# Side-chain changes in an antibody against a Roadblock/LAMTOR2 protein

The target is a Roadblock/LAMTOR2 domain-containing protein, or possibly one domain of it. The site covers a pair of strands and their connecting loop, nearby helices and loops, and the C-terminal tail.

Target sequence: MVAEALDRLHDRHPGCETLAFADLSTQMVLITNAKTTFRREGLDSLCAEAALAFGTDREPAIGDGAARTVFVATRDHLRIYLRSAHEPHDVLCCVCAHDTAIDFFLQDARACLETISHDV

The binder is an antibody Fv, with its heavy chain (HC) and light chain (LC) each numbered sequentially.

Starting design: VH: QVQLVQSGAEVKKPGSSVKVSCKASGYTFSKYATSWVRQAPGQGLEYLGYIFPRFGKLNYNEKFKGRVTITADKSTSTAYMELSSLRSEDTAVYYCARLLQFRPKKGEKDVWGQGTMVTVSS VL: DVVMTQSPLSLPVTLGQPASISCRSSQSLLLSNGYNQLNWFQQRPGQSPRRLIYKASNRDSGVPDRFSGSGSGTDFTLKISRVEAEDVGVYYCMQFGNGTITFGQGTKLEIK

This is the structural model for those sequences.
Amino acid sequence: MVAEALDRLHDRHPGCETLAFADLSTQMVLITNAKTTFRREGLDSLCAEAALAFGTDREPAIGDGAARTVFVATRDHLRIYLRSAHEPHDVLCCVCAHDTAIDFFLQDARACLETISHDV
Amino acid sequence: QVQLVQSGAEVKKPGSSVKVSCKASGYTFSKYATSWVRQAPGQGLEYLGYIFPRFGKLNYNEKFKGRVTITADKSTSTAYMELSSLRSEDTAVYYCARLLQFRPKKGEKDVWGQGTMVTVSS
Amino acid sequence: DVVMTQSPLSLPVTLGQPASISCRSSQSLLLSNGYNQLNWFQQRPGQSPRRLIYKASNRDSGVPDRFSGSGSGTDFTLKISRVEAEDVGVYYCMQFGNGTITFGQGTKLEIK
């Protein structure tokens, strides 16, 4: 289940309080980890930021070149956006503590995203 | 091939409940949102809510919050809409539809059920 | 709440003549990626609705070339270049952004 996959990712990386799977083409959040504190407005802002971060590619190429990771640092947290290689409209939006072990998290987050994206 | 087939017409008394079923075939039901829309005689289309089974995502029109319950059974590829505390104003044709509002893909078409007439009369 | 306003609500047209239906949204439907969250539907007498146009301007497969959609943001138009007898019915715009789904009131197209 997608919800369970996001909750497992959160359990392994508790400093990443918010994990949201979203559709870039409609800019809508589809599901989050259960314990996120973000409200709908905050989630919409994450999705809009992801869309800007990946540029204006309205019909992105499918394949290896579609996978991307974008970081946005703020005063309070690190935002990480991962675009699926399998489905370029699939994005995982992550809000993480600044002290997150990035390399370890990205491996797990990428694996999670691609598993969800393949199932869709 | 791709279709939504709804349960049959119902006549109900005010204050009762109705549960309309919507069975999907020809596609993977859980991977799409199923929406409910009604149309009173001679009137326009009115959105009730949707369910997206893969993500467990539900949305309800605020007008109907507390009276509408939308569920799905993945094993039978069937969505359900239950409307409680029925009034004469709830007399309408109730449609289920796959509207593709979340993931509009080139070449995919919407799918509408045939409609279910629900008549609420004393 | 997003309000969708269609104009006209009744549209009598002579066969072979053009028809134009307006849909106005109280809030912008334009996403930062350039997509408009607006679809057009046709409901023929006695039938379920069917989608004609998605993302404001894209015709569904099987929809005749005489149908076209245009507009962006808050103002949208459905045009029929030459009305045929089978075009009789009610036309609805639908928005699906801003936290809900909303239909316009419908435009009844009739042949004079």

Every structure and outcome here is a computed prediction, with no binding measurements behind it. Each trial alters the best design so far, called the parent.

## Trial 1: Methionine in place of HC Arg54 and HC Phe55

Both residues become methionine. HC Arg54 touches target Val2, hydrogen-bonds to the Ile116 backbone and forms a salt bridge with Asp119, while HC Phe55 rests against target Val2, Phe21, Leu30 and Ile31.

Predicted affinity is lower, so the parent stays. HC Met55 keeps the same hydrophobic partners, but HC Met54 only touches target Val2 and Val120. Losing arginine's polar bonds is a likely cause, though the two changes cannot be separated.

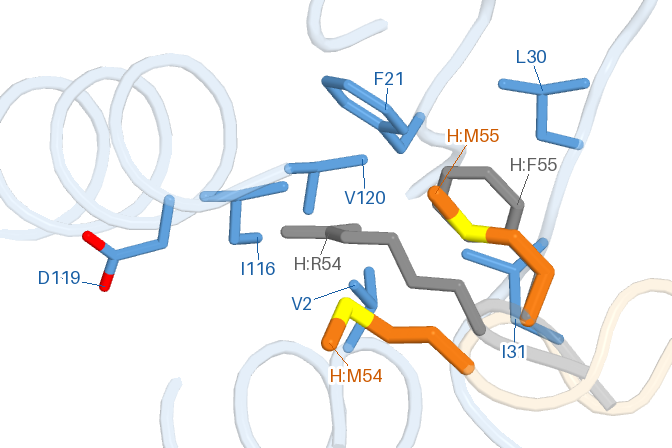
Methionines in place of HC Arg54 and Phe55 near target Val2, Phe21 and Asp119, with old side chains gray, new ones orange and target residues blue. In every panel, a dashed line is a polar contact in that particular model; the text follows the consensus of the predictions, so the two can differ.

## Trial 2: Aspartate in place of LC Leu31, leucine in place of LC Phe96

LC Leu31, which lies against target Thr26 and Gln27, becomes aspartate. LC Phe96, which grazes target Thr26, becomes leucine.

Computed binding goes down sharply, and both changes are dropped. The variant cannot be placed reliably on the target. A charge may be costly where leucine sat, but either change could be responsible.

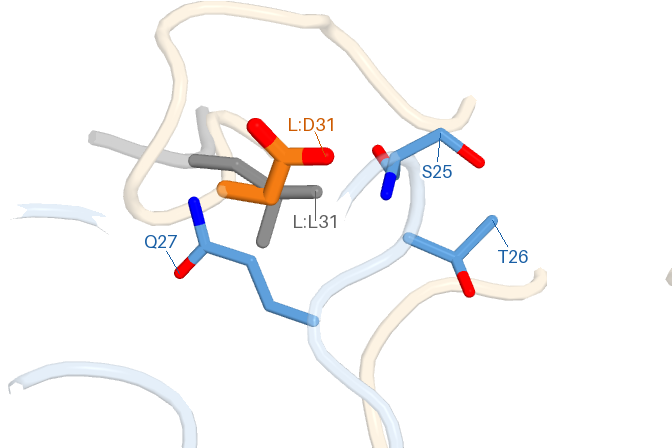
Aspartate in place of LC Leu31, overlaid on the parent's pose beside target Ser25, Thr26 and Gln27.

## Trial 3: Phenylalanine in place of HC Arg103

An aromatic ring replaces the arginine that forms a salt bridge with target Asp90.

This variant is predicted to bind more weakly and is set aside. The antibody sits differently, with HC Phe103 against target Gln27, suggesting that the charge pair helps position it.

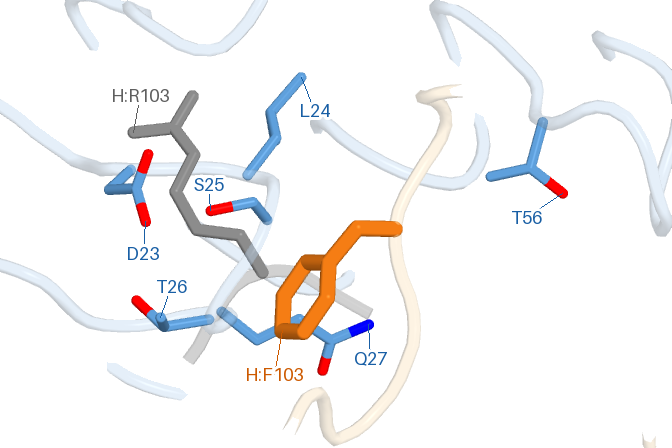
Phenylalanine in place of HC Arg103 near target Thr26 and Gln27, with the parent overlaid on the new pose.

## Trial 4: Histidine in place of LC Leu31, tryptophan in place of LC Gly99

Histidine replaces the leucine beside target Thr26 and Gln27, and tryptophan replaces a glycine that just reaches target Arg40.

The predicted loss is large, leaving the parent unchanged. No dependable binding arrangement emerges. One or both rings may crowd the interface.

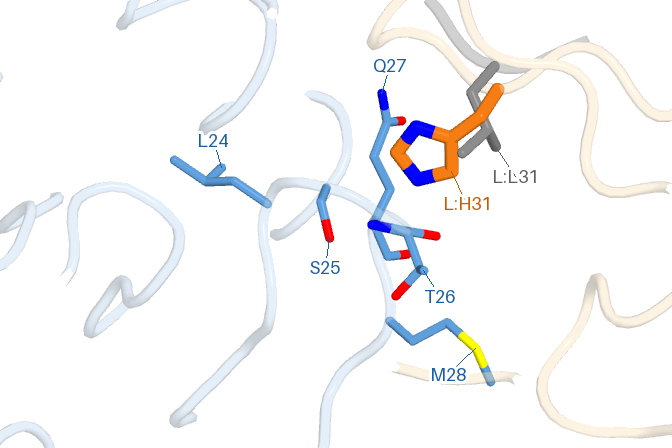
Histidine in place of LC Leu31, overlaid on the parent's pose along target Leu24 to Met28.

## Trial 5: Leucine in place of HC Lys57

HC Lys57, which leans on target Leu30, becomes leucine.

Computed binding goes up, and this design becomes the parent. HC Leu57 touches target Met28 as well as Leu30, a hydrophobic patch that probably prefers an uncharged neighbor. Elsewhere, LC Asn33 gains contact with target Ala51, and LC Phe96 settles against target Thr26.

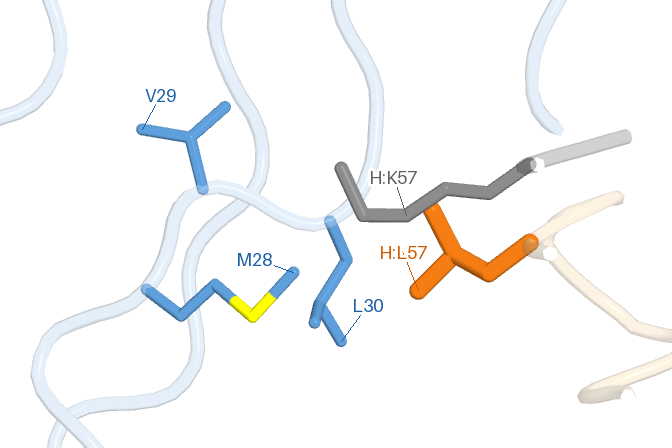
Leucine in place of HC Lys57 beside target Met28, Val29 and Leu30.

## Trial 6: Lysine in place of HC Thr28

Lysine adds a positive charge where threonine has no lasting contact with the target.

Predicted affinity is about the same, and the parent keeps threonine. Lysine finds no consistent partner either, which likely explains the indifference.

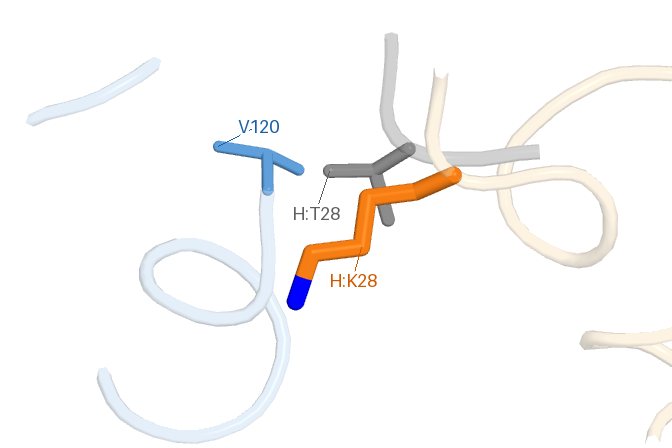
Lysine in place of HC Thr28, shown with target Val120.

## Trial 7: Leucine in place of HC Gln101

Leucine replaces a glutamine that only brushes target Asp23, Ser25 and Thr26.

The design is predicted to bind more tightly, and the change carries forward. HC Leu101 makes only glancing contact with target Asp23 and Thr26, so the contacts do not explain the gain.

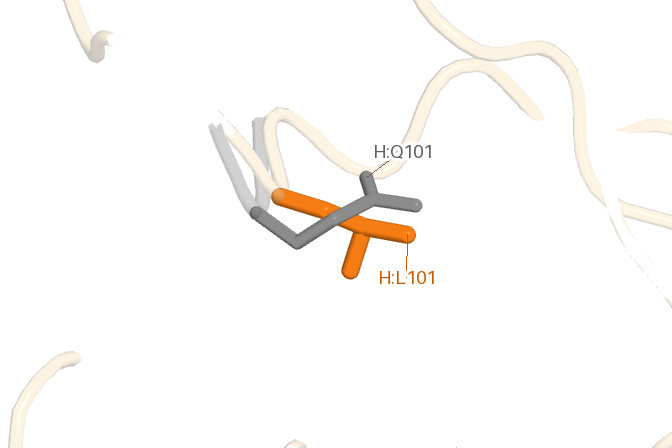
Leucine in place of HC Gln101, with no target residue near enough to draw.

## Trial 8: Glycine in place of LC Leu31

Glycine removes the side chain that meets target Thr26 and Gln27.

Predicted affinity is much lower, so leucine stays. LC Gly31 scarcely reaches target Gln27, and LC Asn33 loses a backbone hydrogen bond to that residue. HC Lys31 also loses its bond to the target's Asp119 backbone and its packing against Val120. A side chain here may steady the wider interface.

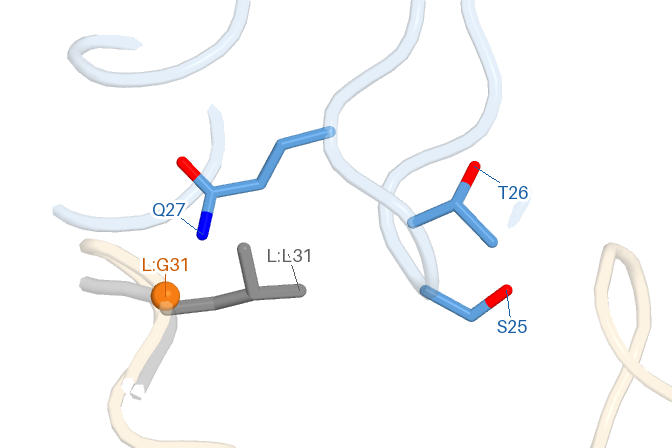
Glycine in place of LC Leu31 beside target Ser25, Thr26 and Gln27.

## Trial 9: Arginine in place of LC Tyr35

LC Tyr35, which sits against target Ser25, becomes arginine.

Computed binding hardly moves, and the change is not kept. LC Arg35 forms a salt bridge with target Asp57 but also approaches target Arg58, so attraction and repulsion may cancel.

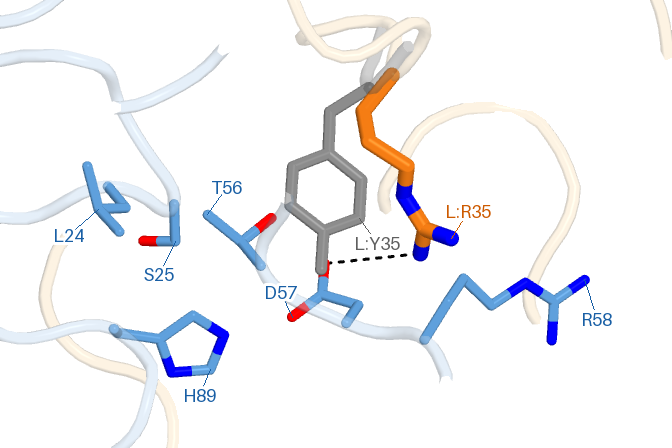
Arginine in place of LC Tyr35 near target Ser25, Asp57 and Arg58.

## Trial 10: Serine in place of HC Phe102

Small, polar serine replaces a ring that spans target Thr26, Met28 and Leu30.

A large predicted loss follows, and phenylalanine remains. The variant's placement is uncertain, but serine presumably cannot cover this largely hydrophobic surface.

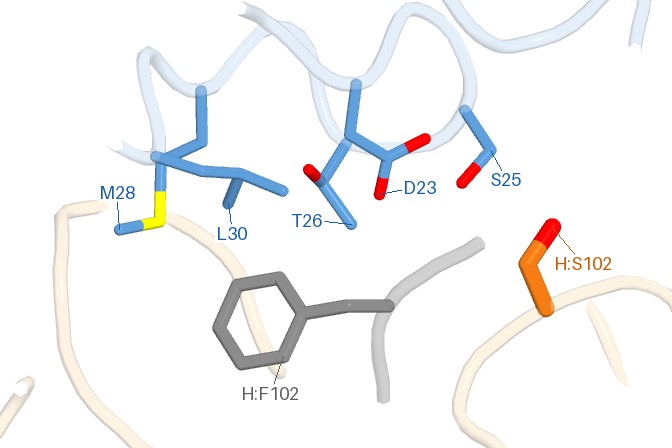
Serine in place of HC Phe102, overlaid on the parent's pose by target Thr26, Met28 and Leu30.

## Trial 11: Asparagine in place of HC Lys31, leucine in place of LC Gly97

HC Lys31, which touches target Val120 and hydrogen-bonds to the backbones of Asp119 and Val120, becomes asparagine. LC Gly97, with no stable target contact, becomes leucine.

Predicted affinity is higher, and both changes join the parent. HC Asn31 rests against target Asp119 and keeps the Val120 backbone bond, while LC Leu97 has no regular partner. HC Arg54 adds a bond to the target's His118 backbone and HC Phe55 reaches target Ile116, though LC Asn33 loses its backbone bond to target Gln27. A closer fit around the tail may be the reason, but neither change can be credited alone.

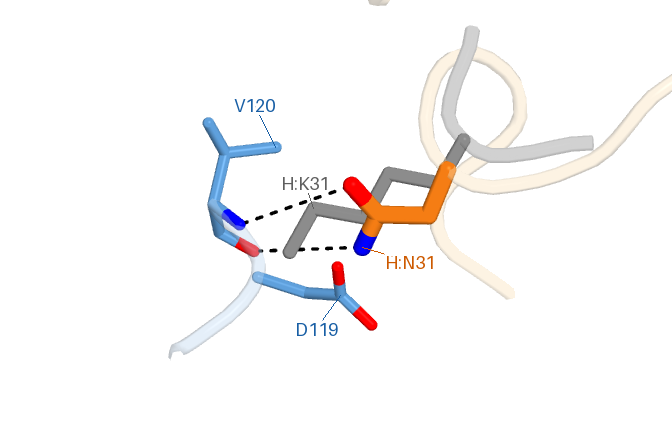
Asparagine in place of HC Lys31 beside target Asp119 and Val120.

## Trial 12: Asparagine in place of HC Arg103, arginine in place of HC Pro104

These changes move arginine one position along, leaving asparagine behind. In this parent, HC Arg103 forms salt bridges with target Asp90 and Asp119, hydrogen-bonds to Asp23 and Ser117, and touches Phe21, Asp23 and Leu30. HC Pro104 meets target Ser25.

Computed binding goes down, and the pair is discarded. HC Asn103 merely skims target Ser25, while HC Arg104 pairs with target Asp90 and touches Val120. HC Asn31 loses its tail contacts, and HC Arg54 its bond to target His118. The relocated arginine apparently rebuilds only part of the network.

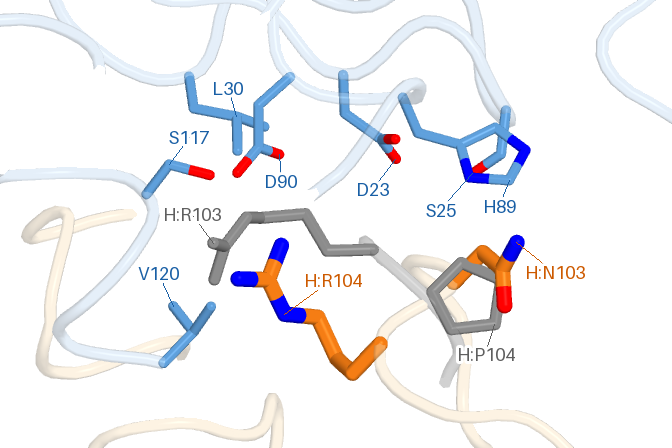
Asparagine in place of HC Arg103 and arginine in place of HC Pro104 near target Asp23, Ser25, Asp90 and Val120.

## Trial 13: Threonine in place of LC Leu31

Threonine, smaller but also branched, replaces the leucine against target Thr26 and Gln27.

Predicted affinity is essentially unchanged, and the parent stands. LC Thr31 retains the contact with target Gln27, and LC Gln37 gains a hydrogen bond to the target's Ser25 backbone, perhaps offsetting the reduced packing.

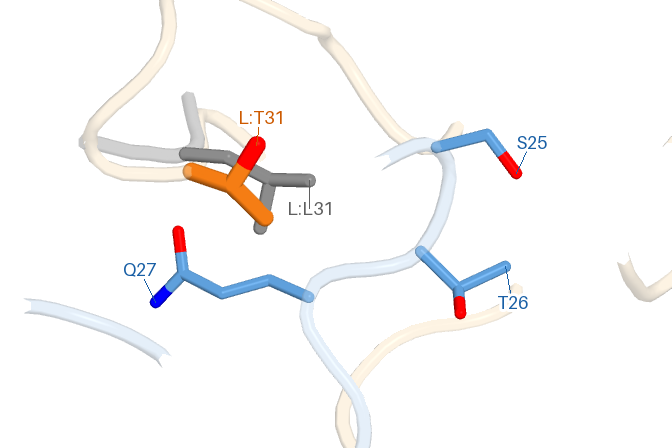
Threonine in place of LC Leu31 beside target Ser25, Thr26 and Gln27.

## Trial 14: Tyrosine in place of LC Leu31

Tyrosine takes leucine's position next to target Thr26 and Gln27.

The variant is predicted to bind far more weakly and is dropped. Its contacts cannot be assigned with confidence, but the ring may be too large for a space that accepts leucine or threonine.

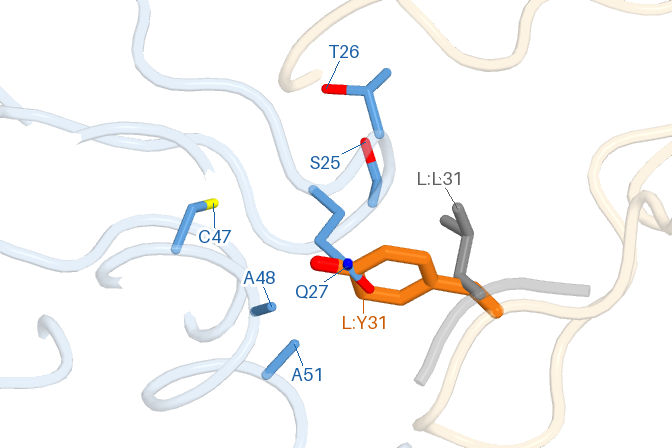
Tyrosine in place of LC Leu31, overlaid on the parent's pose near target Thr26, Gln27 and Ala51.

## The resulting design

The best design comes from trial 11. It has leucine in place of HC Lys57, HC Gln101 and LC Gly97, and asparagine in place of HC Lys31. Its predicted affinity is much higher than the starting design's, and its interface is confidently modelled.

Final design: VH: QVQLVQSGAEVKKPGSSVKVSCKASGYTFSNYATSWVRQAPGQGLEYLGYIFPRFGLLNYNEKFKGRVTITADKSTSTAYMELSSLRSEDTAVYYCARLLLFRPKKGEKDVWGQGTMVTVSS VL: DVVMTQSPLSLPVTLGQPASISCRSSQSLLLSNGYNQLNWFQQRPGQSPRRLIYKASNRDSGVPDRFSGSGSGTDFTLKISRVEAEDVGVYYCMQFLNGTITFGQGTKLEIK

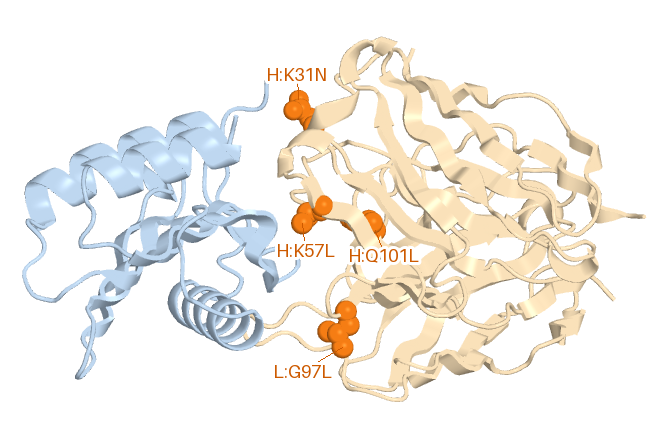
The whole final complex, with the target pale blue, the binder pale orange and side chains that differ from the start as orange spheres.

## What this target wants from a binder

The predictions favor hydrophobic side chains over target Phe21, Met28, Leu30 and Ile31, supplied here by HC Phe55, Leu57 and Phe102. They also favor leucine over glutamine at HC position 101, for reasons the contacts leave open.

Near the target's acidic Asp90 and Asp119, they favor keeping HC Arg103 and probably HC Arg54, which combine salt bridges with hydrogen bonds to the target backbone. HC Asn31, at the target's tail, and LC Leu97 are supported only as a pair.

Against target Thr26 and Gln27, LC position 31 appears to need a modestly sized, branched side chain such as leucine or threonine. Glycine and tyrosine bring large predicted losses there, as do aspartate and histidine when combined with other changes. The predictions also argue against putting a small polar residue in place of HC Phe102, or replacing or relocating HC Arg103.